# Designing a minibinder for NapD

The target was the chaperone NapD from Lysobacter.

Target sequence: MTAVAANAELHIASFVVQHRPEAALAMTAKIRESGDMELARAGEFRSIVLCECENQYAILDRIDALRAVPGVLNVALVYHHAEPREALKSPMPVAPALDANDHGVAP

Starting binder: SLSEEEKIFLMIRALGRILASGRISPEKASRILERMVERLRERGYPGVTPEAAKRAAESEEAAEEFIKRLAQ

A model of the two together, with the target as the first chain:
């Protein structure tokens, strides 16, 4: 059991992976080995992957691992939500009225 | 390029993981759900409700069905 620091975060990210058809099996195997990634949709040239990690650096590591698979052409982070695990212990602050500009896609 | 269908699928599946985490307060989970519904409405789907999005987030099959209904 991995002990995580009291302020460890929950990160949920979605990737679009552009790949050659012949890379699909190796890419899928890499995802399933990981334990923190899930193939959400398999496509012939483009697949969608979910990632659940403890911090943003782990997300970057997973992106790099997928990019290293021969025949994977691009991995794009499309959606990213970060949440402190400790948030369940505290009263919610007054919600800011201001996030009308929330991004659905990360750079 | 990333299609609208793909963007919605990514968002809904991510919502499902967020809601299933077990580490987010019910109040915050409700806010995340409401924000996702607002984002979907802004993308051109004004009939989306929190209940429909939450149901769609429960599985890949539910997400696919939800998106097909939005396309109609």
């Amino acid at each position: 059991m991995t002990a995580v620091a009291a302020n460890a975060e929950l990160h949920i990210a979605s990737f679009v992976v552009q790949h050659r058809p012949e890379a699909a099996l190796a890419m899928t195997a890499k995802i399933r080995e990981s334990g923190d990634m899930e193939l959400a949709r398999a496509g012939e040239f483009r697949s969608i992957v979910l990632c659940e990690c403890e911090n943003q650096y782990a997300i970057l590591d997973r992106i790099d691992a997928l990019r290293a698979v021969p025949g994977v052409l691009n991995v794009a982070l499309v959606y990213h939500h970060a949440e402190p695990r400790e948030a369940l212990k505290s009263p919610m602050p007054v919600a800011p009225a201001l996030d009308a500009n929330d991004h659905g896609v990360a750079p | 390029s990333l299609s609208e269908e793909e963007k919605i699928f990514l968002m809904i599946r991510a919502l499902g993981r967020i809601l299933a985490s077990g580490r987010i307060s019910p109040e915050k989970a409700s806010r995340i759900l409401e924000r996702m519904v607002e984002r979907l409405r802004e993308r051109g789907y004004p009939g989306v409700t929190p209940e429909a999005a939450k149901r769609a987030a429960e599985s890949e099959e539910a997400a696919e069905e939800f998106i097909k209904r939005l396309a109609q």

Every structure and outcome here was predicted by computation, and none was measured.

1. The first design was E6A. In the binder's first helix, Glu6 formed a salt bridge with target Arg46. The predicted result was a large loss of binding, so the starting binder remained the template. No reliable pose emerged, but alanine cannot pair with arginine, which suggests that the bridge was an important anchor.

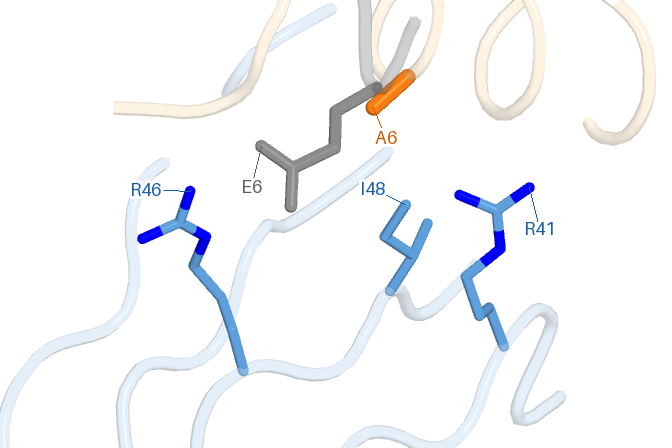
E6A overlaid on the earlier pose near Arg41, Arg46 and Ile48, with the old side chain gray, the new one orange and target residues blue. In every panel, a dashed line is a polar contact in that particular model; the text goes by what most predictions agree on, which may be fewer bonds.

2. L2R altered the binder's N-terminal loop, where Leu2 rested against target Val16 and Val78. This design was predicted to bind worse than the template and was dropped. Its placement was uncertain, though a charged side chain probably suited those greasy valines poorly.

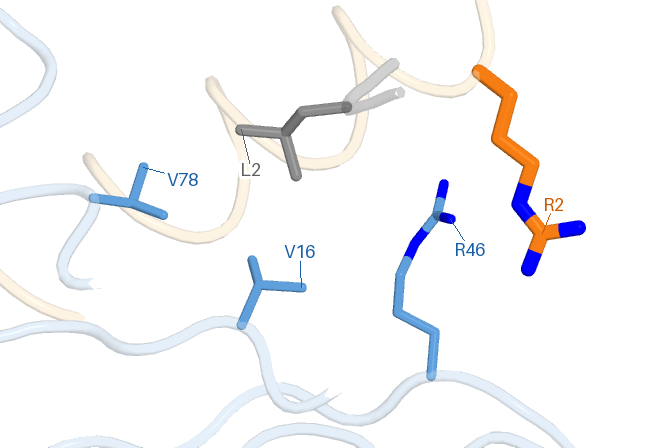
L2R overlaid on the earlier pose, with target Val16, Arg46 and Val78.

3. K28R lay in the second helix, where Lys28 touched target Glu83 and Ala87 and made a salt bridge with the glutamate. The replacement boosted predicted affinity and entered the template. Arg28 kept the bridge without the packing, so its broad guanidinium group may simply have engaged the carboxylate better.

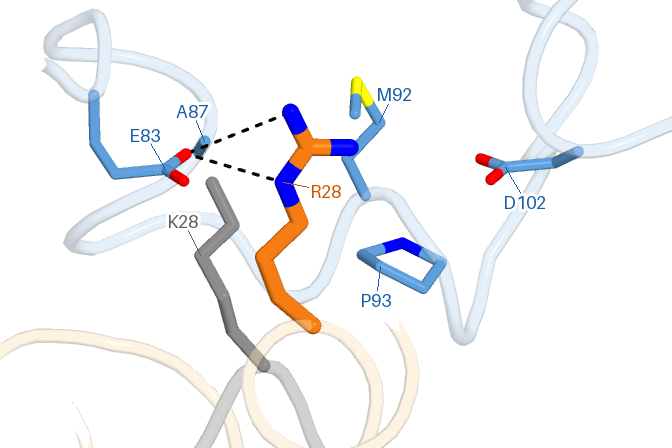
K28R with nearby target residues, including Glu83 and Ala87.

4. I24M changed a binder loop residue that lay against target Leu10 and Glu83. Predicted binding moved downward, and Ile24 stayed. Methionine touched target Leu88 in place of both original partners, suggesting that a flexible chain held this spot less well than compact isoleucine.

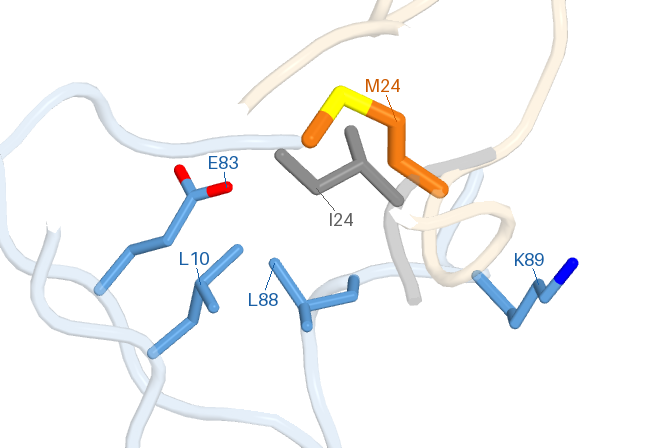
I24M with the old binder overlaid on the new pose, near target Leu10, Glu83 and Leu88.

5. I24Y+E64D combined another replacement of Ile24, beside target Leu10 and Glu83, with one at Glu64, whose salt bridge ran from the fourth helix to target Arg41. Computed affinity was far lower, and neither was kept. The model gave no dependable pose. Tyrosine's bulk or aspartate's shorter reach could have been responsible.

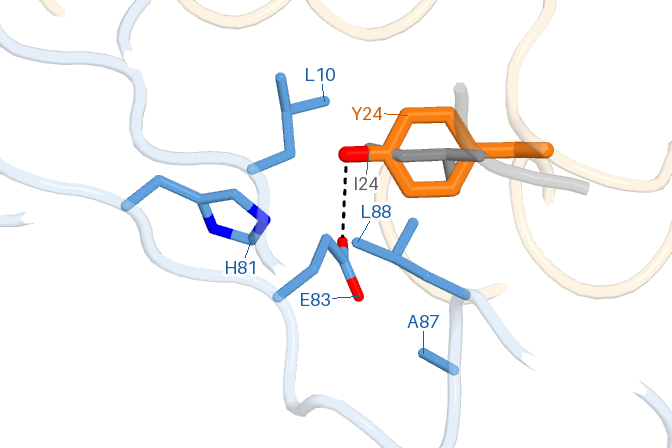
I24Y with surrounding target residues, including Leu10, Glu83 and Leu88.

6. L2V returned to the leucine on target Val16 and Val78. The prediction was a gain, and this design became the template. Valine kept both contacts, while binder Leu10 picked up target Phe15 and lost a hydrogen bond to the backbone of target Ser14. A smaller hydrophobic residue perhaps let the helix settle differently.

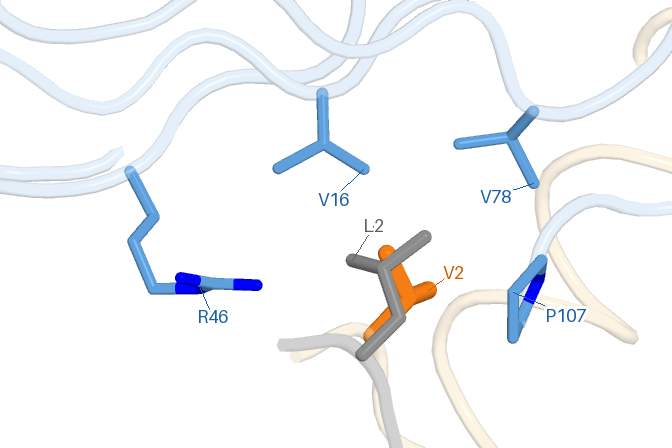
L2V with nearby target residues, including Val16 and Val78.

7. E5R reversed the charge of first-helix Glu5, which formed a salt bridge with target Arg41. The design was a worse predicted binder than the template and was set aside. Arg5 found no lasting partner, although binder Arg28 now touched target Ala87. Trading an attraction for two neighboring positive charges was the likely cost.

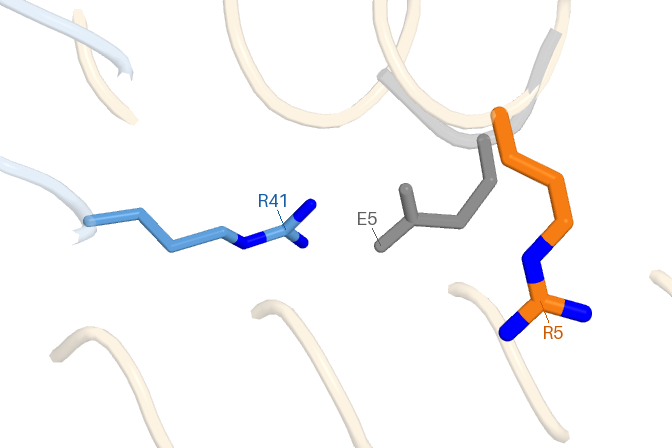
E5R beside target Arg41.

8. M11L+I18L changed two first-helix residues: Met11 touched target Tyr79 and Val105, and Ile18 touched target Ile12 and His81. The pair severely compromised predicted affinity and was discarded. Without a trustworthy pose, neither replacement could be singled out. Both preserved hydrophobicity, so shape presumably mattered in at least one place.

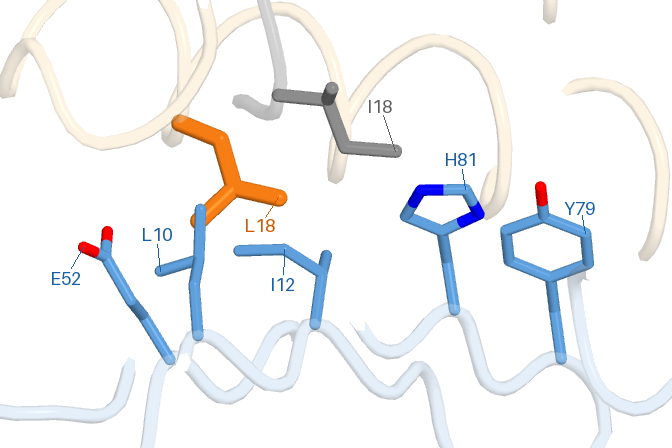
I18L overlaid on the earlier pose, near target Ile12, Tyr79 and His81.

9. A14L+I18V enlarged binder Ala14, which sat against target Tyr79, and shortened Ile18, which met target Ile12 and His81. Predicted binding fell steeply, leaving the template unchanged. Leu14 reached target Ile12, Ala13 and Leu50 as well as Tyr79, while Val18 lost His81. The extra contacts may have reflected crowding, but the shorter valine could equally have been at fault.

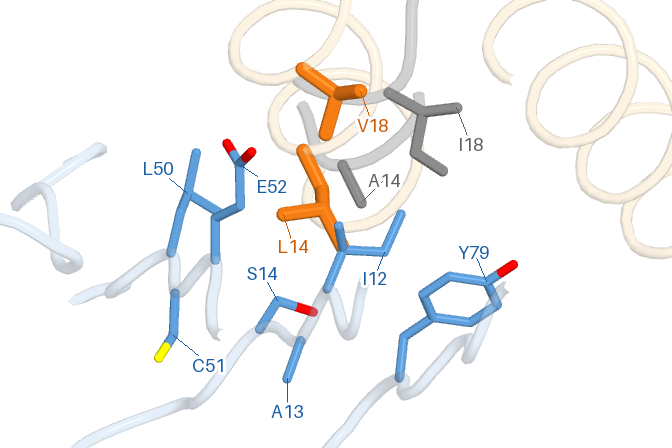
A14L+I18V with nearby target residues, including Ile12, Ala13, Leu50 and Tyr79.

10. L10I reshaped binder Leu10, in the first helix, which packed against target Ser14, Phe15, Ile48 and Val78. Modelled affinity was higher, and the replacement was carried forward. Ile10 touched target Ile48 and Tyr79, while binder Met11 lost Tyr79 and binder Arg13 lost target Leu50. These thinner contacts did not explain the gain, though the different branching may have fitted better.

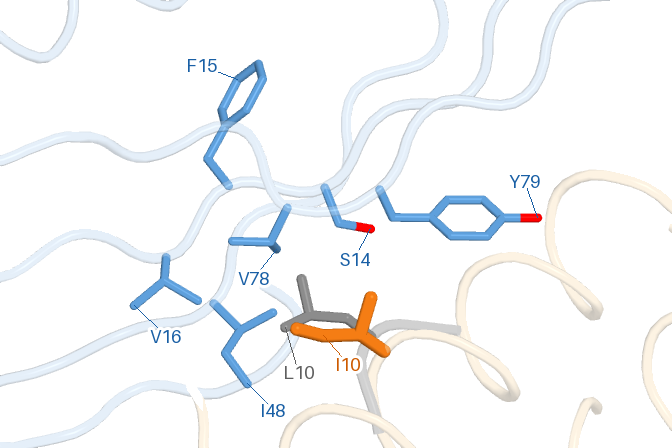
L10I among target Ser14, Phe15, Val16, Ile48, Val78 and Tyr79.

11. A14S+S21T altered the first helix at Ala14, against target Tyr79, and at Ser21, which only grazed target Leu10 and Glu52. The predicted result was a gain, and both joined the template. Binder Ser14 kept Tyr79 and hydrogen-bonded to the target's own Ser14. Thr21 packed against Leu10 and hydrogen-bonded to Glu52. Either or both could have helped, since each added a polar contact with little extra bulk.

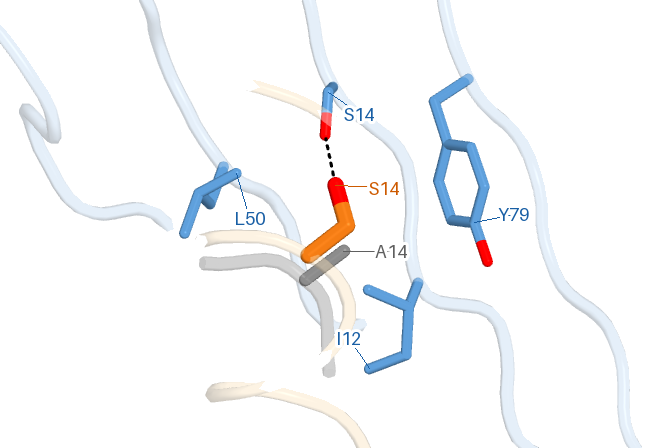
A14S with target Ile12, Ser14, Leu50 and Tyr79.

12. K54R swapped a third-helix lysine that had no persistent contact with the target. The design was predicted to bind about as well as the template and was not adopted. Arginine made no lasting contact either, consistent with a position outside the interface.

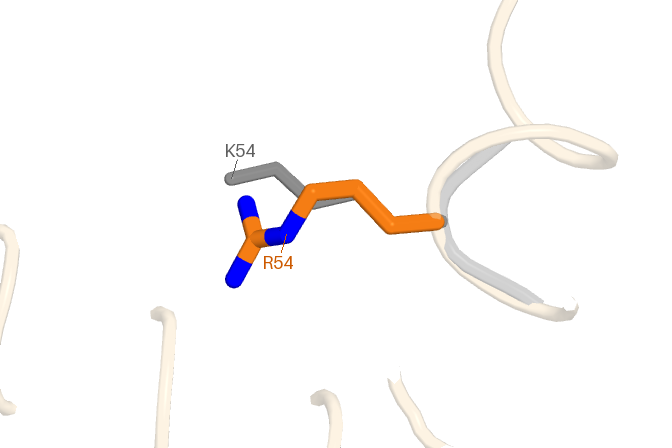
K54R with the old binder overlaid on the new pose and no target residue close enough to draw.

13. R23W changed a binder loop residue that leaned on target Leu88 and shared a backbone hydrogen bond with target Lys89. The replacement reduced predicted affinity, so Arg23 stayed. Tryptophan touched target Arg85 and lost both earlier interactions. Its bulky ring may have pushed the two backbones out of register.

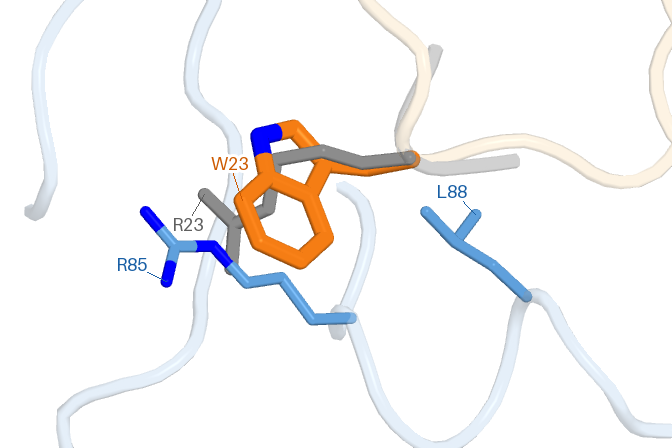
R23W with the old binder overlaid on the new pose, near target Arg85 and Leu88.

14. I24T put a smaller, polar residue where Ile24 met target Leu10 and Glu83. Predicted binding went down, and the design was dropped. Thr24 touched and hydrogen-bonded to Glu83 but lost Leu10, as did binder Thr21. Binder Arg23 exchanged target Leu88 for a salt bridge with target Glu52, and binder Arg13 regained target Leu50. The new interactions apparently could not repay the lost hydrophobic packing.

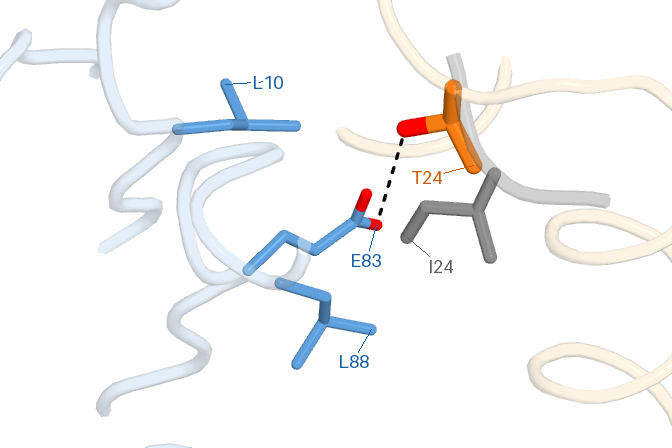
I24T with target Leu10, Glu83 and Leu88.

15. E38A+R69L replaced binder Glu38 in the second helix and Arg69 in the fourth, neither in steady contact with the target. Computed affinity was about the same, and the template stood. The new residues also stayed clear of the target, which probably explained the lack of effect.

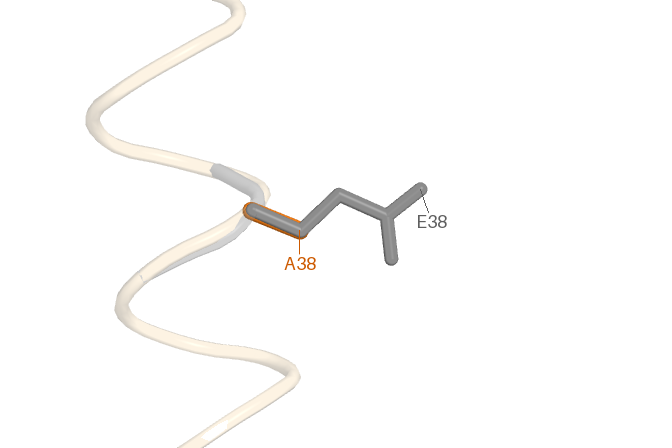
E38A with the old binder overlaid on the new pose and no target residue within drawing range.

16. I32M changed the second-helix isoleucine that rested on target His81. The prediction was a loss, and Ile32 was retained. Methionine still touched His81, but binder Arg13 stopped packing on target Ala40, and target Glu52 lost its packing with binder Arg17 and its hydrogen bond with binder Thr21. The longer side chain may have nudged the first helix out of place.

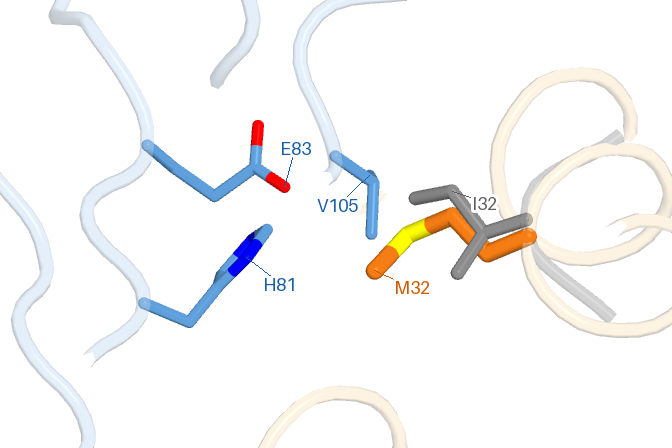
I32M with the old binder overlaid on the new pose, near target His81, Glu83 and Val105.

17. I24F placed an aromatic ring where Ile24 contacted target Leu10 and Glu83. This design was predicted to bind less well than the template and was not kept. Phe24 preserved both contacts and added target Leu88. However, binder Ile32 lost target His81, and target Glu52 lost its Arg17 packing and Thr21 hydrogen bond. Accommodating the ring seemingly disturbed its neighbors.

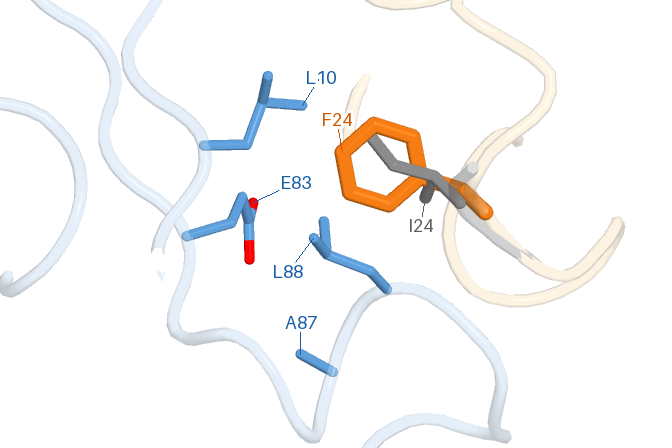
I24F with the old binder overlaid on the new pose, near target Leu10, Glu83, Ala87 and Leu88.

The best design came from step 11 and carried L2V+L10I+A14S+S21T+K28R. It was predicted to bind far better than the starting binder, with a confidently modelled interface.

Final binder: SVSEEEKIFIMIRSLGRILATGRISPERASRILERMVERLRERGYPGVTPEAAKRAAESEEAAEEFIKRLAQ

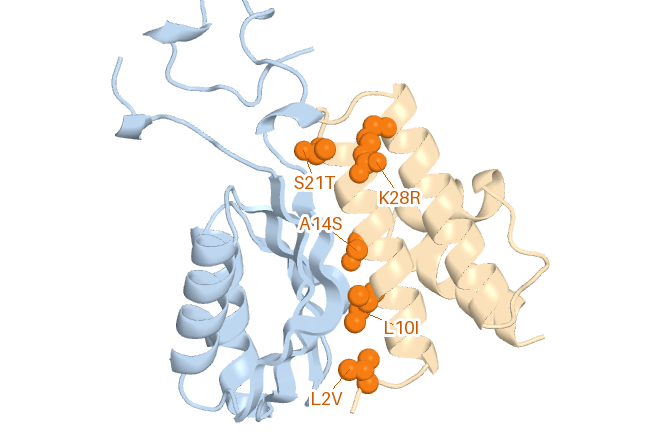
The final complex, with the target pale blue, the binder pale orange and side chains that differ from the start as orange spheres.

Against NapD, the predictions favored a first helix laid across the target's strands with closely fitted hydrophobic residues. Binder Val2 met target Val78, Phe9 and Ile10 covered target Ile48, and Ile18 met target Ile12, Tyr79 and His81. Small hydroxyl-bearing residues at binder positions 14 and 21, tested only together, supplied hydrogen bonds. Beyond that helix, isoleucine was preferred at position 24, against target Leu10 and Glu83, and at position 32, against target His81.

The predictions also favored complementary charges: glutamates at binder positions 5 and 6 facing target Arg41 and Arg46, and arginine at 28 facing target Glu83. Binder Glu64 also paired with Arg41, and binder Arg13 and Arg17 met target Glu38 and Glu52, though none of the three was tested alone.

The replacements to avoid, by these predictions, were those that broke the salt bridges at binder positions 5 and 6, put arginine at 2 or tryptophan at 23, or made Ile24 or Ile32 longer or Ile24 aromatic or polar. Paired replacements involving Ile18 also fared poorly, while those away from the interface made little difference.